# Antibody substitutions against a Meloidogyne CID domain-containing protein

The target is a CID domain-containing protein from Meloidogyne.

Target sequence: MVSASEAAEEYRAVLSDLSRNDKTQINLLTILAEDYASYSSEIVGVIEETLYKCSVPLKIVMLYVIDSIVKNVQITGGYRELFAKKIVDMIVHVFKEVDIS

Starting Fv, numbered sequentially along each chain: VH: DVQLQESGPSLVKPSQTLSLTCSVTGDSASDDIWSWIRKFPGNRLEYMGYVYDSRRHYYNPSLKSRISITRDTSKNQYYLDLNSVTTEDTATYYCANAFLEYWGQGTLVTVSA VL: DIVLTQSPATLSVTPGNSVSLSCRASQSIENSLHWYQQKSHESPRLLIKAASTLESGIPSRFSGSGSGTDFTLSINSVETEDFGMYFCQQRYTALKTFGGGTKLEIK

Backbone model:
């Protein structure tokens, strides 16, 4: 049985390999989010942390990851609701960072 | 558009390895993750697994010691190897994308002495 | 493993009438239930994602409902092209599992 911290660390490890708009890898991250839907709060936390800390070009790719989860996993694990609470702040952050870069 | 085509032998003897290829065609390289599914006589479907690379894959636990799914990105080909087959492995084998939206036409493999 | 039980096994219908197909999960799978159609000599075709989301290109006479353990695929005014097998499939766990199918046939 995988723990919440083990799921979060596996997700972080796969996410750390993402360096560009690689649709195959975005699909892997989406599959993992679905597989770990019972730990969705922890997975969303990893995504949020990475989006704020990562390089500007990767921030846009992080939005594509979120979009893929919302489209394909939808409300399973509550992902749509969890991201809905945060998405405006995330988008504003990305646009500001793109503007100053 | 993406096209999926399974290929390989239609007849395999018991105890041998069943080896199938999924060829993915279309303009730009496919960016999806590909899975294998099989349909037994009697319409029972079984998910077999997917591959991203040698470190990141999923295998159905009931097949874990016998199955290998691999890829060759230069050819856009994905391979299923199932070891030590028995007559119970007779099925139509499909490849499909990760979300099971696009399926190949399937290939029937009969395991018989 | 999550077991999906489909009923009825066979459903006979006159074109123009409406039908409902049942899928029951052995445990809650939230909305992670997907419906497929498979006609003779064809590969499976995705109809409904996540219990109720109609896939692009699928006629609006198809609809899905349910959550938790009980799910329904509805076909309003069945057409002759709709006859074939229907499978439900869950993606709540990494091991994807399928129901045993419902055969929709002409009455």
């Amino acid at each position: 049985m995988v723990s919440a911290s083990e799921a979060a660390e596996e997700y972080r490890a796969v996410l750390s390999d993402l360096s560009r708009n690689d649709k195959t890898q975005i699909n892997l991250l989406t599959i993992l989010a679905e597989d770990y839907a019972s730990y969705s709060s922890e997975i969303v936390g990893v995504i949020e942390e990475t989006l704020y800390k990562c390089s500007v070009p990767l921030k846009i790719v992080m939005l594509y990851v979120i979009d893929s989860i919302v489209k394909n996993v939808q409300i399973t694990g509550g992902y749509r609701e969890l991201f809905a609470k945060k998405i405006v702040d995330m988008i504003v952050h990305v646009f500001k960072e793109v503007d100053i870069s | 558009d993406v096209q999926l085509q399974e290929s390989g032998p239609s007849l395999v003897k018991p105890s041998q390895t069943l080896s199938l290829t999924c060829s993915v065609t279309g303009d730009s390289a496919s960016d999806d993750i590909w899975s294998w599914i099989r349909k037994f006589p009697g319409n029972r479907l079984e998910y077999m697994g997917y591959v991203y690379d040698s470190r990141r894959h999923y295998y159905n636990p009931s097949l874990k010691s016998r199955i290998s799914i691999t890829r060759d990105t230069s050819k856009n080909q994905y391979y299923l190897d199932l070891n030590s087959v028995t007559t119970e492995d007779t099925a139509t084998y499909y490849c499909a994308n990760a979300f099971l939206e696009y399926w190949g036409q399937g290939t029937l493999v009969t395991v018989s002495a | 493993d999550i077991v999906l039980t489909q009923s009825p096994a066979t459903l006979s219908v006159t074109p123009g009438n409406s039908v409902s197909l049942s899928c029951r999960a052995s445990q809650s799978i939230e909305n992670s239930l997907h419906w497929y159609q498979q006609k003779s000599h064809e590969s499976p075709r995705l109809l409904i994602k996540a219990a109720s989301t109609l896939e692009s290109g699928i006629p609006s006479r198809f609809s899905g409902s349910g959550s938790g353990t009980d799910f329904t695929l509805s076909i309003n005014s069945v057409e002759t092209e709709d006859f074939g097998m229907y499978f439900c499939q869950q993606r709540y766990t990494a091991l994807k599992t399928f129901g045993g199918g419902t055969k929709l046939e002409i009455k």

All structures and binding outcomes here come from prediction, not measurement.

## Heavy Asp32→Tyr

With heavy Asp32→Tyr in CDR-H1, predicted affinity increases. The aspartate hydrogen-bonds to target Asn27, whereas the tyrosine only grazes Thr24 and Asn27, and neighboring heavy Asp31 loses its backbone hydrogen bonds to target Thr24. These contacts do not explain the gain. The candidate becomes the parent.

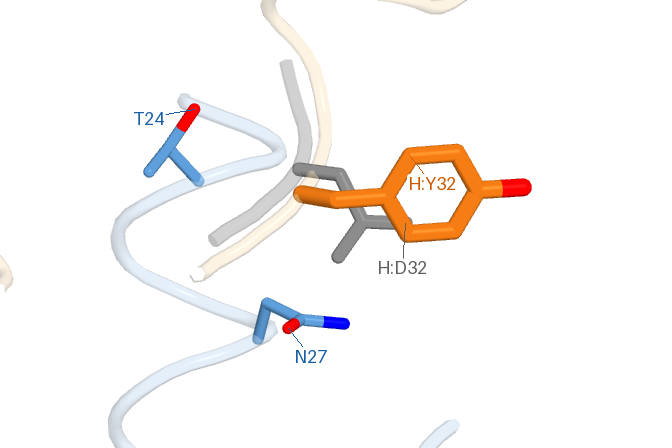
Heavy Asp32→Tyr beside Thr24 and Asn27, with the old side chain gray, the new one orange and target residues blue. Each close-up shows one of several predicted models, with close polar atoms joined by dashes; some don't hold up in repeat predictions, and the text doesn't count them.

## Light Ser32→Arg

Light Ser32→Arg in CDR-L1 is computed to be favorable. Serine rests against target Thr76; the longer arginine packs on Ile75 and hydrogen-bonds to the backbone of Glu34. Light Ala50 also settles against target Gln74.

Elsewhere, heavy Arg55 loses its salt bridge to target Asp17, light Glu30 its hydrogen bond to the target Gly77 backbone, and light Ala94 its packing on target Asp35. The arginine's reach probably outweighs these losses, and it is carried forward.

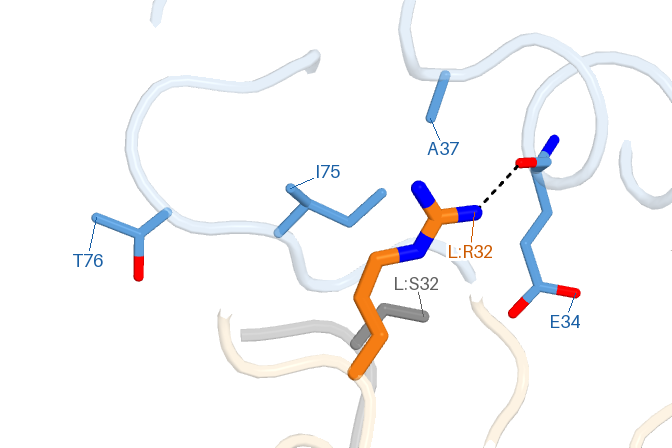
Light Ser32→Arg with target Glu34, Ala37, Ile75 and Thr76.

## Heavy Phe99→Ala

The predicted effect of heavy Phe99→Ala is strongly negative. In the parent, this CDR-H3 ring lies against target Thr30, Ile31 and Asn72. A methyl group cannot cover that surface, which likely explains why the candidate has no reliable pose. Phenylalanine stays.

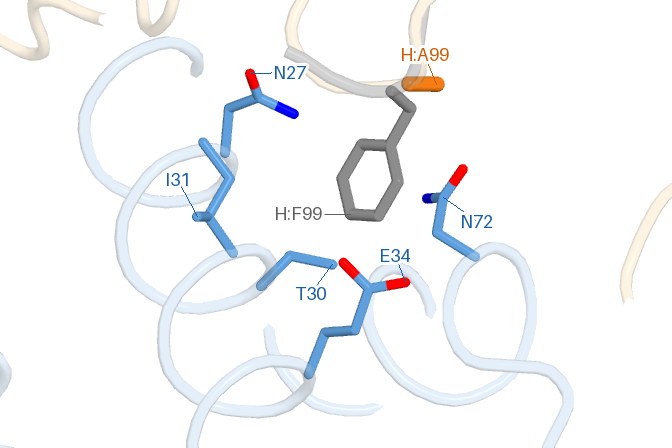
Heavy Phe99→Ala, laid onto the parent's pose, with target Thr30, Ile31 and Asn72.

## Heavy Asp31→Asn

Heavy Asp31→Asn ranks far worse than the parent and is dropped. The CDR-H1 aspartate packs against target Lys23, while the asparagine candidate cannot be placed with confidence. The side chains are nearly the same shape, so I suspect the negative charge matters beside the lysine, although no salt bridge is modelled.

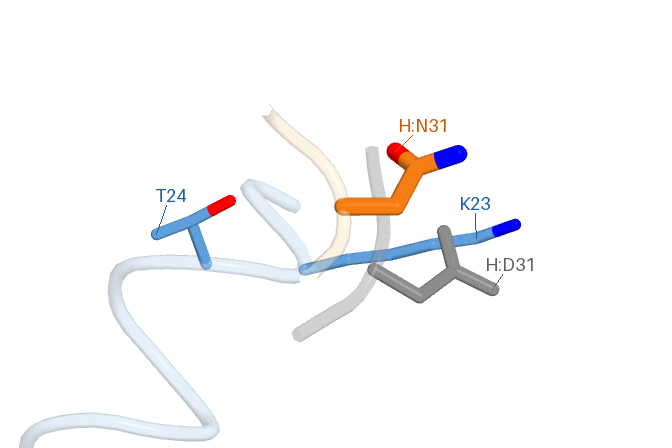
Heavy Asp31→Asn near target Lys23 and Thr24.

## Heavy Tyr52→Ile

Predicted binding is sharply reduced by heavy Tyr52→Ile. The CDR-H2 tyrosine spreads across target Thr24, Gln25 and Leu28; with isoleucine, the docking becomes uncertain. A short, branched hydrocarbon is presumably a poor match for a partly polar patch that accommodates a flat ring. The parent is kept.

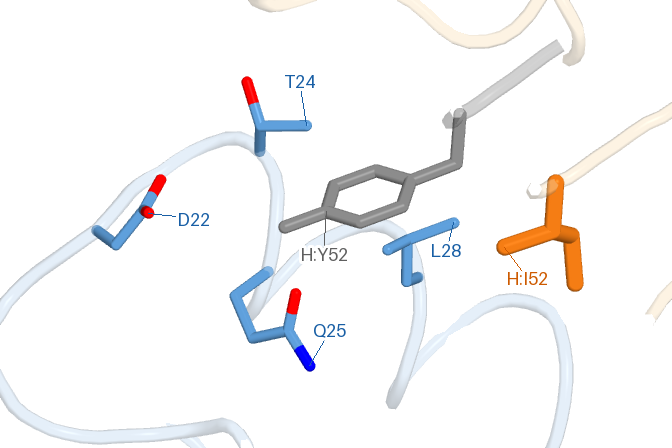
Heavy Tyr52→Ile with target Thr24, Gln25 and Leu28.

## Heavy Tyr32→Arg

Heavy Tyr32→Arg is computed to be highly unfavorable and is discarded. Tyrosine only brushes target Thr24 and Asn27, yet arginine leaves no dependable complex, so lost packing seems an insufficient explanation. Aspartate and tyrosine both allow a pose here, suggesting that positive charge near target Lys23 may be the difficulty.

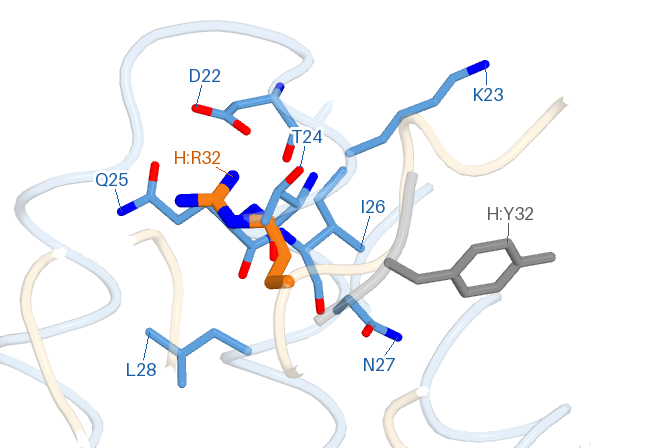
Heavy Tyr32→Arg, overlaid on the parent's pose, near target Lys23, Thr24 and Asn27.

## Heavy Tyr52→Asn

With heavy Tyr52→Asn, predicted affinity decreases steeply. Asparagine offers hydrogen-bonding groups but little surface to replace the ring on target Thr24, Gln25 and Leu28, and no convincing arrangement emerges. Polarity alone appears no more adequate than isoleucine's hydrophobicity. Tyrosine remains.

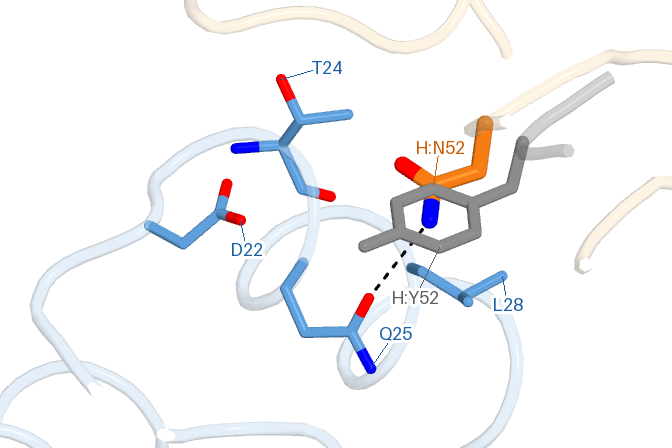
Heavy Tyr52→Asn facing target Thr24, Gln25 and Leu28.

## Heavy Ile33→Asp

Heavy Ile33→Asp ranks much worse. This CDR-H1 isoleucine packs on target Thr24, Asn27, Leu28 and Ile31, and its backbone hydrogen-bonds to Asn27. The candidate has no well-defined pose, plausibly because a carboxylate against leucine and isoleucine would shed water without finding a compensating partner. The substitution is rejected.

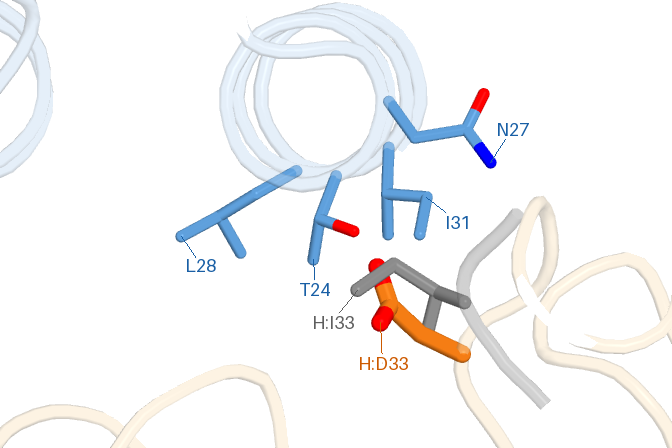
Heavy Ile33→Asp among target Thr24, Asn27, Leu28 and Ile31.

## Heavy Tyr50→Glu

For heavy Tyr50→Glu, the predicted effect is negative and large. The CDR-H2 tyrosine covers target Ile31, and with glutamate the position of the antibody is unresolved. Removing the ring and bringing charge to this hydrophobic patch could both contribute, as could repulsion from target Asp35. The parent stands.

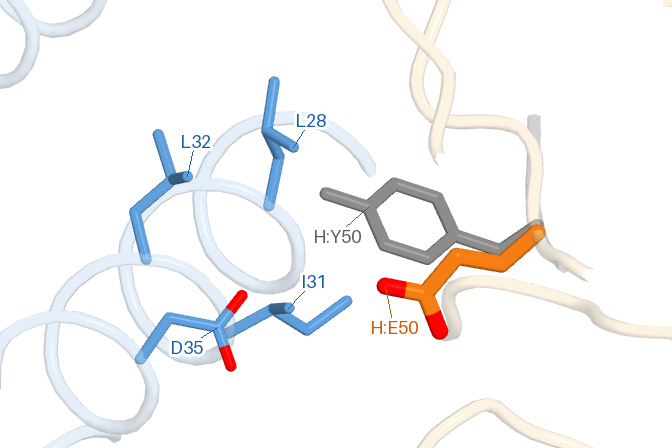
Heavy Tyr50→Glu, superposed on the parent's pose, with target Leu28, Ile31, Leu32 and Asp35.

## Light Ala50→Gly

Light Ala50→Gly leaves predicted binding essentially unchanged. The CDR-L2 alanine packs against target Gln74, and glycine keeps only a glancing contact. That methyl group apparently contributes little, but removing it brings no advantage, so alanine is retained.

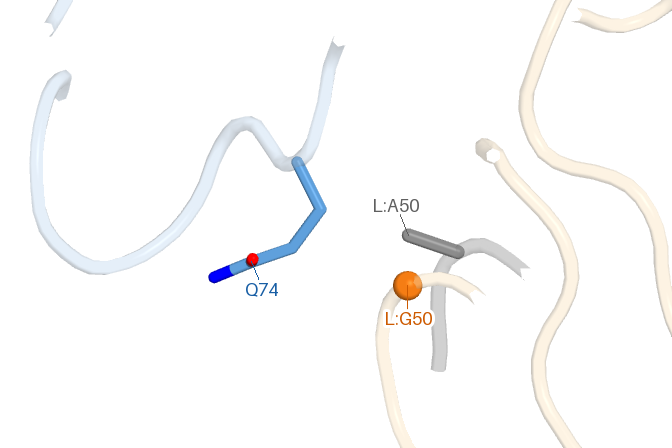
Light Ala50→Gly next to target Gln74.

## Light Lys49→Glu

Predicted affinity decreases greatly with light Lys49→Glu. This framework lysine only skims target Gln74, yet the charge reversal leaves no trustworthy pose. So faint a contact does not account for the result; a change in local electrostatics or in support for the adjacent loops is possible. Lysine is kept.

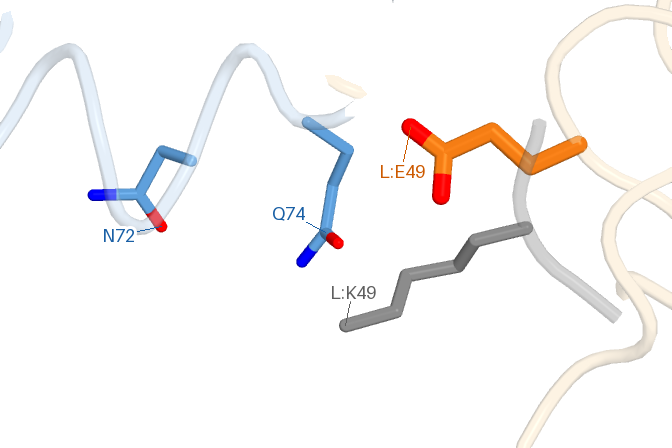
Light Lys49→Glu near target Asn72 and Gln74.

## Heavy Tyr52→Arg

Heavy Tyr52→Arg is computed to be very unfavorable and is not adopted. Arginine is long and target Asp17 and Asp22 are nearby, but no credible complex replaces the tyrosine's packing on Thr24, Gln25 and Leu28. Together with isoleucine and asparagine, this points to a need for the ring's broad, rigid face.

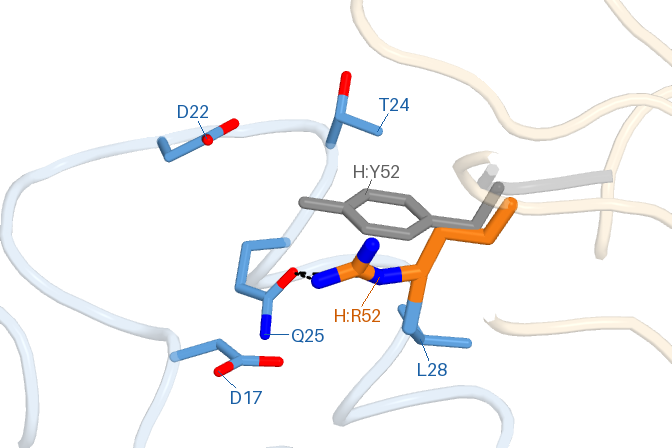
Heavy Tyr52→Arg with target Asp17, Asp22, Thr24, Gln25 and Leu28.

## Heavy Ile33→Val

Predicted binding is improved by heavy Ile33→Val. Valine gives up the contact with target Thr24 but keeps the packing on Asn27, Leu28 and Ile31 and the backbone hydrogen bond to Asn27. Unlike aspartate, it preserves a branched, nonpolar surface, and being a carbon smaller than isoleucine it may fit more comfortably. This candidate is the new parent.

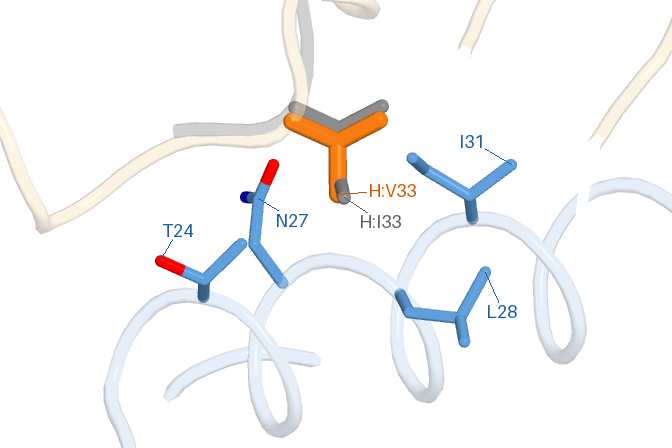
Heavy Ile33→Val with target Thr24, Asn27, Leu28 and Ile31.

## Heavy Tyr52→Ile with heavy Val33

Made on the valine-bearing parent, heavy Tyr52→Ile ranks far worse. Exchanging the ring that covers target Thr24, Gln25 and Leu28 again leaves the binding mode undetermined. Trimming heavy position 33 does not appear to relax the need for tyrosine, which stays.

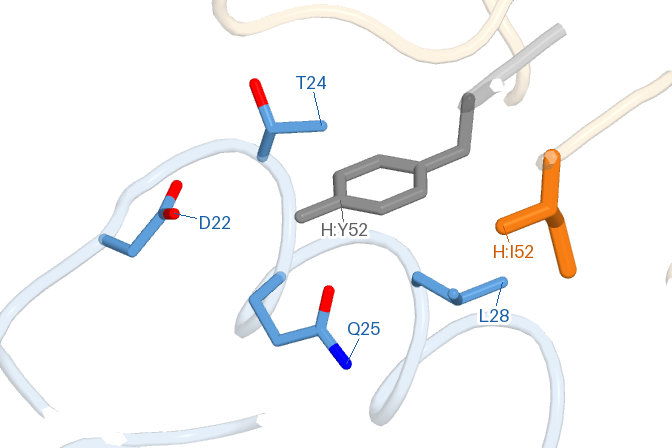
Heavy Tyr52→Ile beside target Asp22, Thr24, Gln25 and Leu28.

## Heavy Arg56→Tyr

The predicted effect of heavy Arg56→Tyr is about neutral. The CDR-H2 arginine packs on target Val14 and Leu28 and forms a salt bridge with Asp17. Tyrosine keeps the packing without the bridge, so either the ion pair is worth little or the ring makes up for it. The parent keeps arginine.

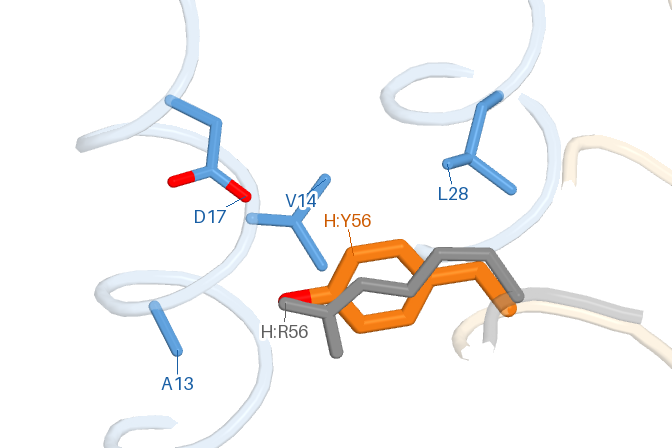
Heavy Arg56→Tyr with target Val14, Asp17 and Leu28.

## Light Asn31→Asp

Light Asn31→Asp ranks about level with the parent. By now the CDR-L1 asparagine sits only loosely against target Gln74, Ile75 and Thr76. Aspartate packs on Ile75 and hydrogen-bonds to Thr76, including its backbone. The cost of stripping water from a carboxylate may cancel those added contacts, and the substitution is not carried forward.

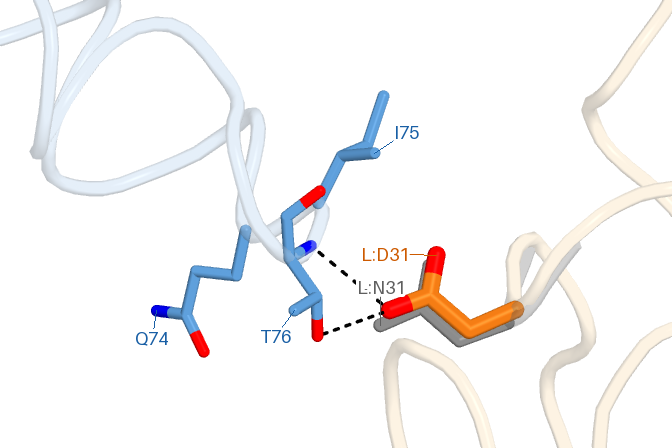
Light Asn31→Asp along target Gln74, Ile75 and Thr76.

## Heavy Arg55→Lys

Predicted affinity is little changed by heavy Arg55→Lys. In the current parent, this CDR-H2 arginine has regained its salt bridge to target Asp17, whereas lysine makes no persistent contact with the target. The bridge looks dispensable, perhaps because heavy Arg56 pairs with the same aspartate. The parent is retained.

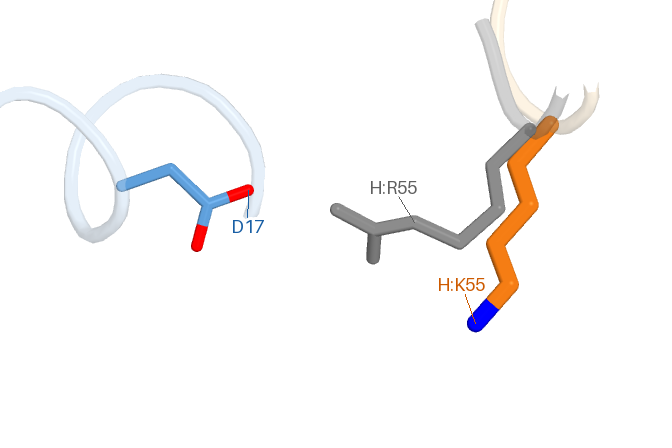
Heavy Arg55→Lys near target Asp17.

## The resulting design

The best design combines heavy Asp32→Tyr, light Ser32→Arg and heavy Ile33→Val. It ranks far better than the starting antibody, and its interface is predicted with confidence.

Final sequences: VH: DVQLQESGPSLVKPSQTLSLTCSVTGDSASDYVWSWIRKFPGNRLEYMGYVYDSRRHYYNPSLKSRISITRDTSKNQYYLDLNSVTTEDTATYYCANAFLEYWGQGTLVTVSA VL: DIVLTQSPATLSVTPGNSVSLSCRASQSIENRLHWYQQKSHESPRLLIKAASTLESGIPSRFSGSGSGTDFTLSINSVETEDFGMYFCQQRYTALKTFGGGTKLEIK

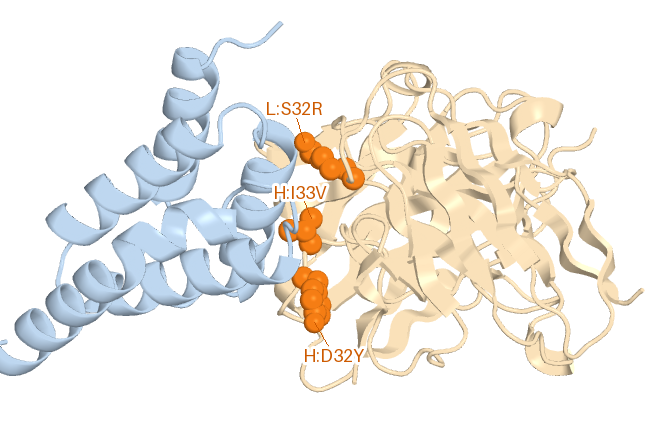
The whole final complex, with the target pale blue, the antibody pale orange and the side chains that differ from the start as orange spheres.

## What this target wants from a binder

The predictions favor nonpolar cover over the helical surface around target Leu28 and Ile31. Heavy Tyr50, Tyr52 and Phe99 supply aromatic faces, and every replacement tried for them is strongly disfavored, although none was another aromatic. Heavy position 33 is best served by a compact hydrophobic residue, valine over isoleucine, with its backbone bonded to target Asn27.

Around this core, the predictions favor heavy Asp31 beside target Lys23, tyrosine at heavy 32, and a long hydrogen-bond donor, arginine, at light 32 to reach the target Glu34 backbone and Ile75. Light Arg91 pairs with target Glu34, and light Lys96 with Glu34 and Asp35, though neither was varied. Heavy 55 and 56 and light 31 and 50 each tolerate the one alternative tried, so contacts gained or lost there seem to matter less.

The computed results argue against removing the aromatic rings, placing acids against the hydrophobic patch, neutralizing heavy Asp31, putting arginine at heavy 32, or reversing the charge of light Lys49.